The target is the bacterial large ribosomal subunit protein uL18.

Target sequence: MISTKRAEIRSLRRRLRVKKRLKGTAERPRLVVFRSNKQIYAQLVNDQAGKVLTGCSSLTEELKPQIKNGMKKVEVSKLVGQVLADKAKAKGINQVVFDRSLYLYHGRVKALAEGAREGGLKF

Starting binder sequence: GEEVEEIFFEILFKLRKKFDPPEFIQIIEVLEEILEKKGGKLTPEEIEKIVKEIAKKFEKRLEEEESD

All structures and binding outcomes described here are computed predictions, not measurements.

The first variant is L12N/F13L, in helix 1 of the starting binder, which serves as the initial template. L12 packs against target Y41, and F13 against target V45, G50 and V52. After these substitutions, the binder is predicted to lose affinity. No reliable bound structure emerges, but both replacements remove nonpolar surface, which may weaken the packing against the target's strands.

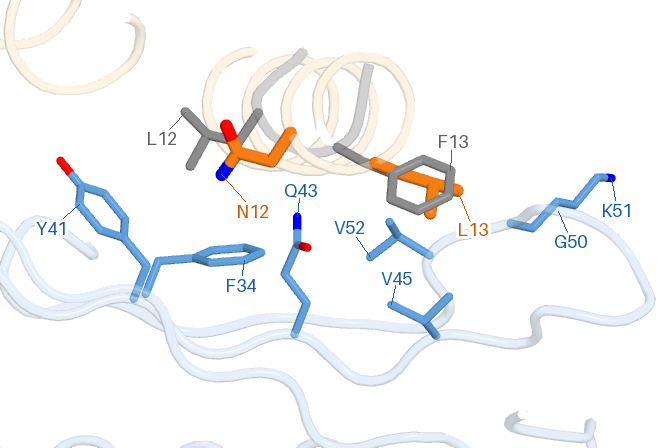
Close-up of L12N/F13L near target Y41, V45, G50 and V52, with old side chains in gray, new ones in orange and target residues in blue. The close-ups each come from a single predicted structure, whose polar contacts are dashed; a bond that most other predictions lack is treated as absent in the text.

F9I/E10M alters the same helix. F9 lies against target G55, C56 and S57 and hydrogen-bonds through its backbone to target Q43, while E10 rests on target V52. For binding, the pair is predicted to be strongly detrimental. The complex cannot be modelled with confidence. Branched isoleucine may fit poorly where a flat ring lay, though the methionine could also be responsible.

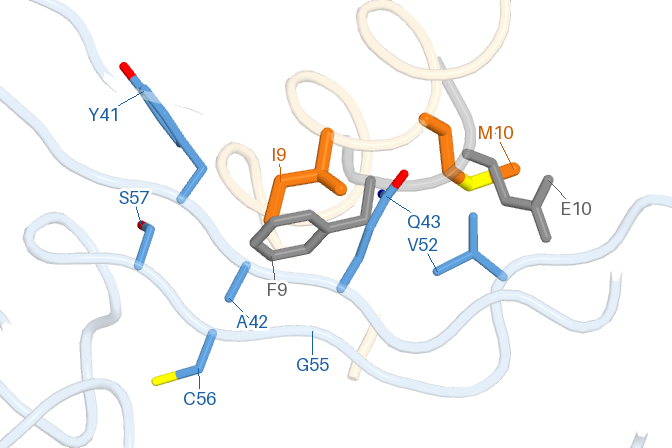
Close-up of F9I/E10M with target Q43, V52, G55, C56 and S57.

F9Y/E29A adds a hydroxyl to the F9 ring and shortens helix 2 residue E29, which touches target S36. The model rates this as probably a much worse binder. Its placement is again uncertain. The site around target G55 may not accommodate a hydroxyl, but the loss of the glutamate is an equally open explanation.

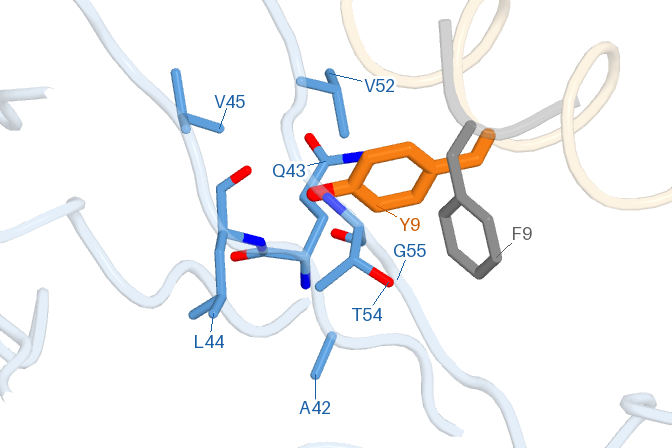
Close-up of F9Y, laid onto the earlier design's pose, with target Q43, V45, T54 and G55.

E10Q/F13Y changes the residues that meet target V52 and, for F13, target V45 and G50 as well. Scoring it suggests better binding. Y13 keeps the ring's packing and adds a hydrogen bond to target D47, while Q10 hydrogen-bonds to the backbone of target G50 and V52. Binder E29 also gains a bond to the backbone of target N37. Both new side chains supply hydrogen-bond donors that the old ones lacked, which plausibly explains the gain. This variant becomes the template.

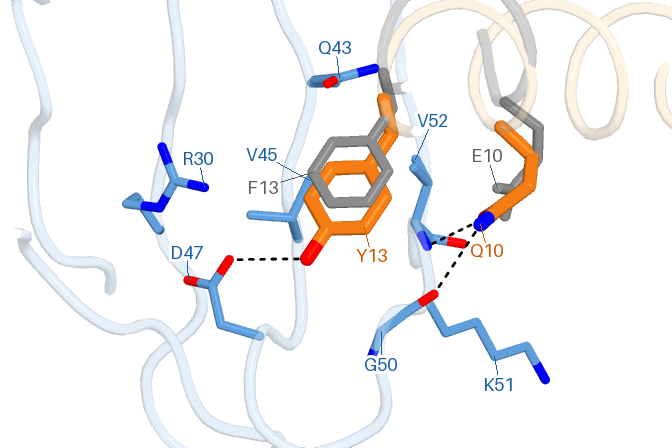
Close-up of E10Q/F13Y with target V45, D47, G50 and V52.

Y13F/E32N removes the hydroxyl that reaches target D47 and shortens E32, a helix 2 residue that hydrogen-bonds to target S36 and Y41 and packs on target Q39. With these changes, the binder is expected to show a large loss in affinity. F13 still packs but cannot bond to D47, and N32 keeps the bond to Y41 but not the one to S36. Binder Q10 also loses its bond to target G50. The thinner polar network on both helices is the likely cause.

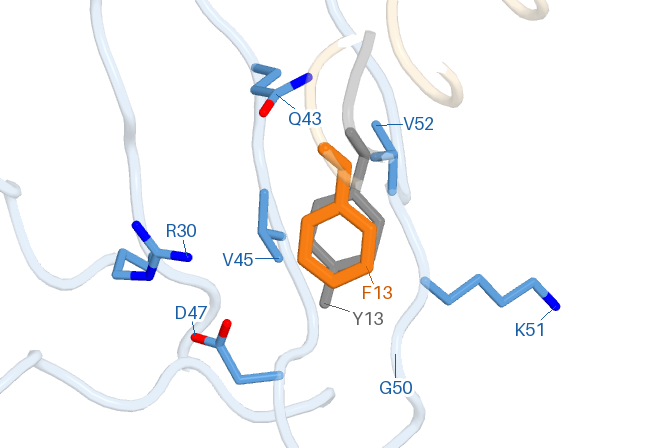
Close-up of Y13F with target V45, D47, G50 and V52.

D20L/I28L/L35I involves the loop after helix 1 and two positions in helix 2. In the template, D20 only grazes target L16, I28 packs on target Y41, and L35 lies at the fringe of target L59. The predicted effect on binding is neutral. L20 now lies against target L12, R13 and L16, L28 retains the Y41 contact, and I35 has no stable partner. The added packing may be worth little or be offset by the other changes, and the template is retained.

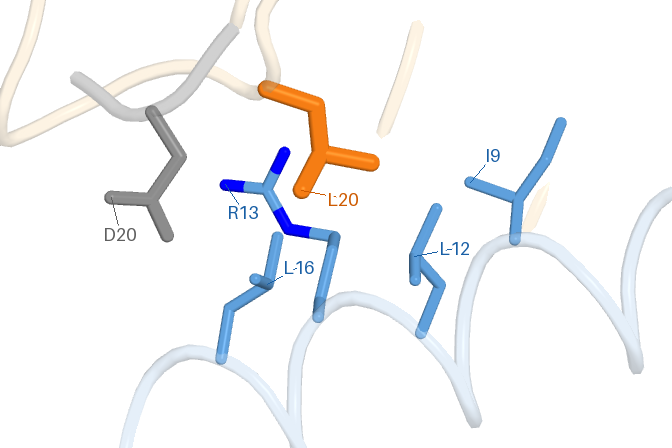
Close-up of D20L with target L12, R13 and L16.

E5D/F9Y/Y13A runs along helix 1. E5 hydrogen-bonds to target T60 and pairs with target K87, although it lies near the like-charged target E62. F9 covers target Y41 and G55 to S57, and Y13 spans target V45, G50, V52 and D47. The variant is predicted to be a far worse binder. It yields no dependable pose. Losing the ring at position 13 is a plausible cause, as is F9Y, which has now appeared in both this large loss and an earlier one, though never alone.

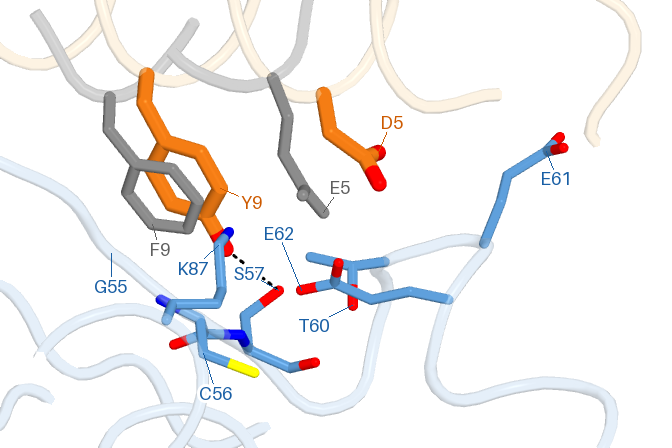
Close-up of E5D/F9Y with target G55, C56, S57, T60, E62 and K87.

R16T/E29D shortens R16, which packs on target F34 from helix 1, and E29, which touches target S36 and bonds to the backbone of target N37. The calculation suggests poorer binding. T16 still meets F34, but D29 scarcely reaches S36 or N37. Aspartate keeps the charge and loses the hydrogen bond, so side-chain length may matter here. Both replacements also favor helices less than the originals.

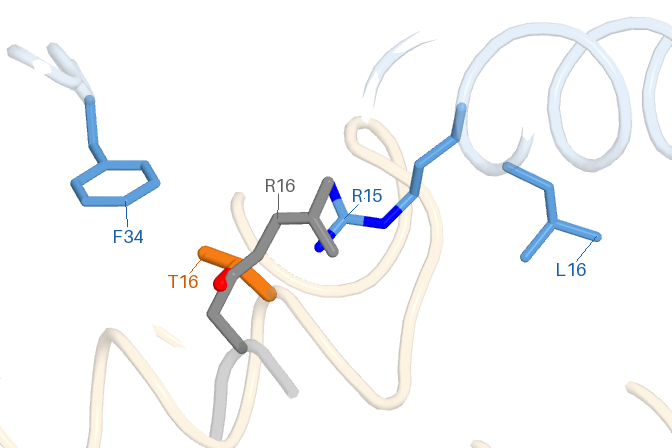
Close-up of R16T with target R15, L16 and F34.

Y13G/I25L removes the side chain lying across target V45, G50, V52 and D47, and swaps helix 2 residue I25, which brushes target F34, R35, S36 and Y103. A large drop in affinity is predicted to follow. G13 only skims target Q43, L25 remains marginal, and binder Q10 and E29 lose their bonds to target G50 and N37, respectively. Glycine probably accounts for much of this, since it vacates the aromatic site and tends to destabilize a helix.

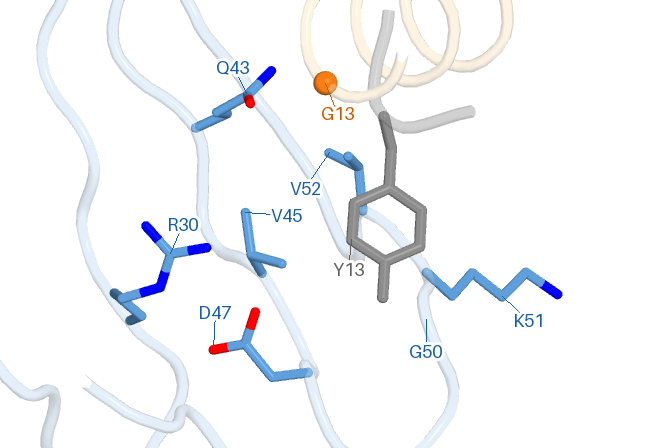
Close-up of Y13G with target Q43, V45, D47, G50 and V52.

D20L/I25Q/L62I changes residues that all make only glancing contact: D20 with target L16, I25 with target F34 to S36 and Y103, and L62, in helix 3, with target R13. The combination is computed to be beneficial for binding. Q25 hydrogen-bonds to target Y103 and the backbone of target R35. L20 packs on target R13, L16 and R17, and I62 on R13. An amide suits the polar groups near position 25, while the aliphatic residues can cover the nonpolar stems of the arginines. D20L was also part of a neutral variant, so the gain may depend on its partners. This variant is the new template.

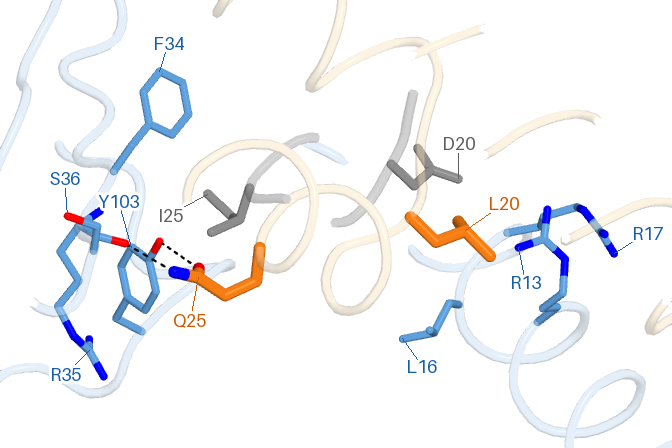
Close-up of D20L/I25Q with target R13, L16, R17, R35 and Y103.

K37R/E48R replaces residues in helices 2 and 3 that have no persistent contact with the target. By prediction, this is probably a neutral change. Neither arginine finds a target partner, consistent with positions outside the interface, and the template stays as it is.

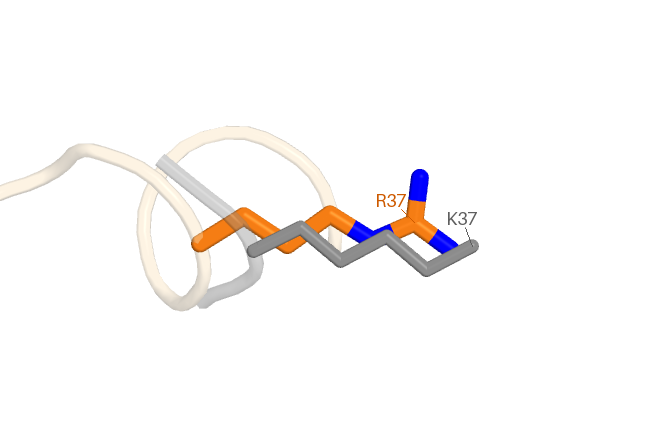
Close-up of K37R, with no target residue near enough to be drawn.

E29M/E66P replaces E29, the partner of target S36 and N37, and E66 near the end of helix 3. E66 forms salt bridges with target R13 and R17 and a hydrogen bond from its backbone to target R10. Scoring points to much poorer binding. Neither new residue holds a contact, and binder L20 slips off target R13 and L16. Losing an acid beside the arginine cluster is probably costly, and proline may also distort the helix end.

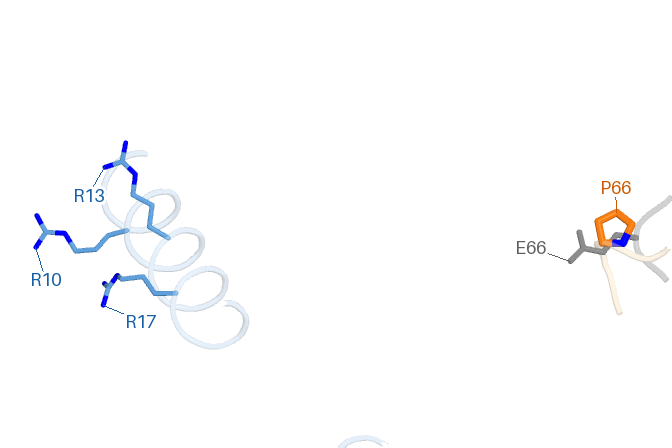
Close-up of E66P with target R10, R13 and R17.

E5Q/R16K neutralizes E5, which bonds to target T60, and exchanges R16, which packs on target F34 and L102 near the like-charged target R21. The modelled binder shows a large loss in affinity. Q5 barely reaches target T60, E62 and K87. K16 packs on target V32 and F34 and bonds to target S101, but leaves L102, as does binder F24. The new contacts apparently do not make up for the lost T60 bond and L102 packing.

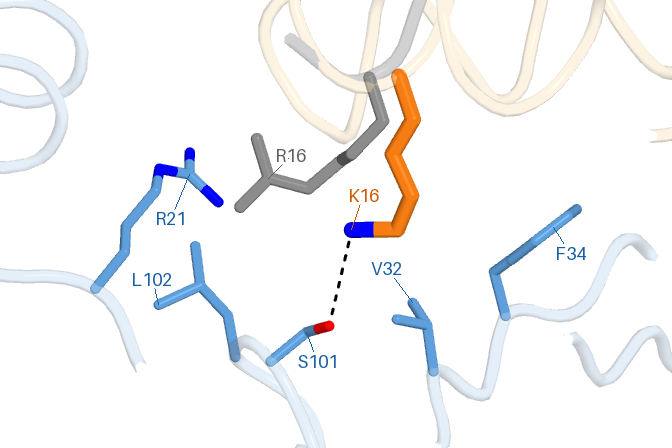
Close-up of R16K with target R21, V32, F34, S101 and L102.

K18R/K37R exchanges lysines in helices 1 and 2, neither of which steadily touches the target. For binding, the pair is predicted to be beneficial. The arginines also stay clear of the target, and the only addition is packing of binder E66 on target R10. The contacts offer no clear explanation for the gain. K37R was previously part of a neutral variant, which hints at K18R without isolating it. Both substitutions are carried into the template.

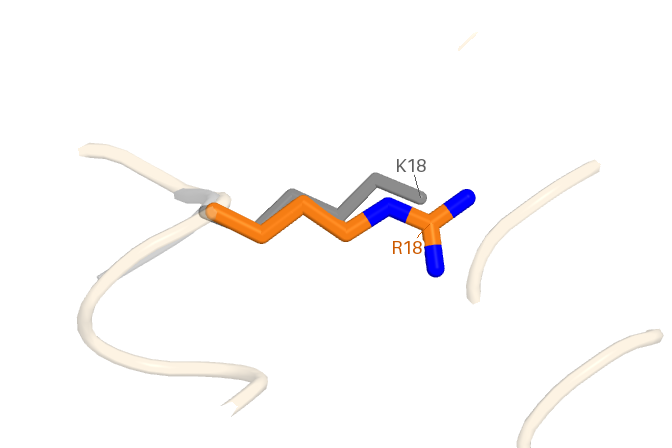
Close-up of K18R, with no target residue close enough to be shown.

R16Q/E66A removes the charges of R16, which rests on target F34 and L102, and E66, which engages target R10, R13 and R17. The result is expected to be a much worse binder. Q16 keeps only F34, A66 just grazes target K5, and binder E5 loses its salt bridge to target K87. As with E66P, the missing acid is a likely cause, although every variant that replaces R16 is also predicted to bind less well.

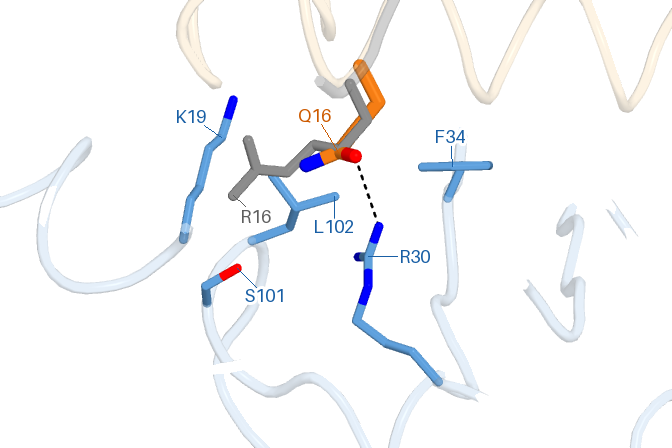
Close-up of R16Q with target F34, S101 and L102.

E5M/P22Y replaces E5, which bonds to target T60 and pairs with target K87, and P22, which packs on target L16 at the start of helix 2. The computed outcome suggests poorer binding. M5 still touches T60 but makes neither polar interaction, and Y22 only brushes target K5 and L12. Both P22's contact and that of binder L20 with target L16 are gone. The larger nonpolar surfaces seem unable to replace what glutamate and proline provided, and the template is unchanged.

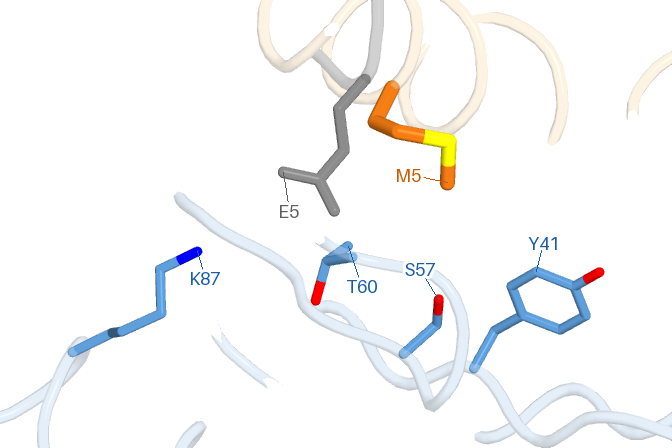
Close-up of E5M with target Y41, S57, T60 and K87.

The best design overall carries E10Q/F13Y/K18R/D20L/I25Q/K37R/L62I. It has a confidently modelled interface and is predicted to bind far better than the starting binder.

Final binder sequence: GEEVEEIFFQILYKLRKRFLPPEFQQIIEVLEEILERKGGKLTPEEIEKIVKEIAKKFEKRIEEEESD

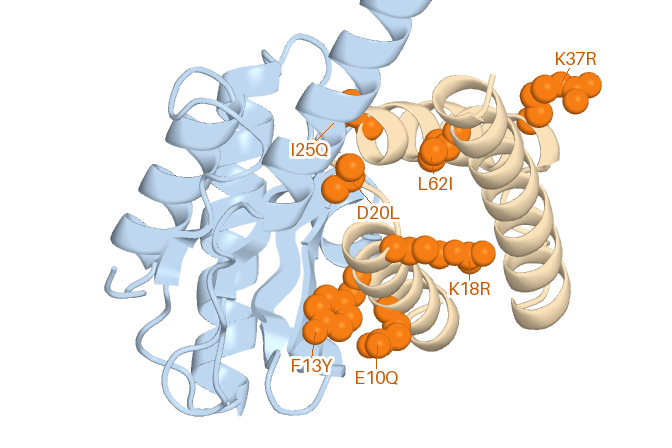
The whole final complex, with the target in pale blue, the binder in pale orange and side chains that differ from the start as orange spheres.

Because the substitutions come in groups, preferences at single positions remain inferences. On the target's strands, the predictions favor an aromatic face on binder helix 1: F8 on target Y41, F9 over target G55 and C56, and Y13 on target V45 and V52 with its hydroxyl reaching D47. Binder L12, R16, F24 and I28 add packing around target F34. Around this core they favor polar side chains long enough to reach their partners: binder E5 for target T60 and K87, Q10 for the G50 and V52 backbone, Q25 for R35 and Y103, E29 for N37, and E32 for S36 and Y41.

Against the target's arginine-rich helix, the predictions favor acids, notably binder E66 beside target R13 and R17, with nonpolar support from binder L20, P22 and I62. They disfavor variants that shrink the residue at position 13, replace F9 or R16, or shorten or neutralize the glutamates at positions 5, 29, 32 and 66.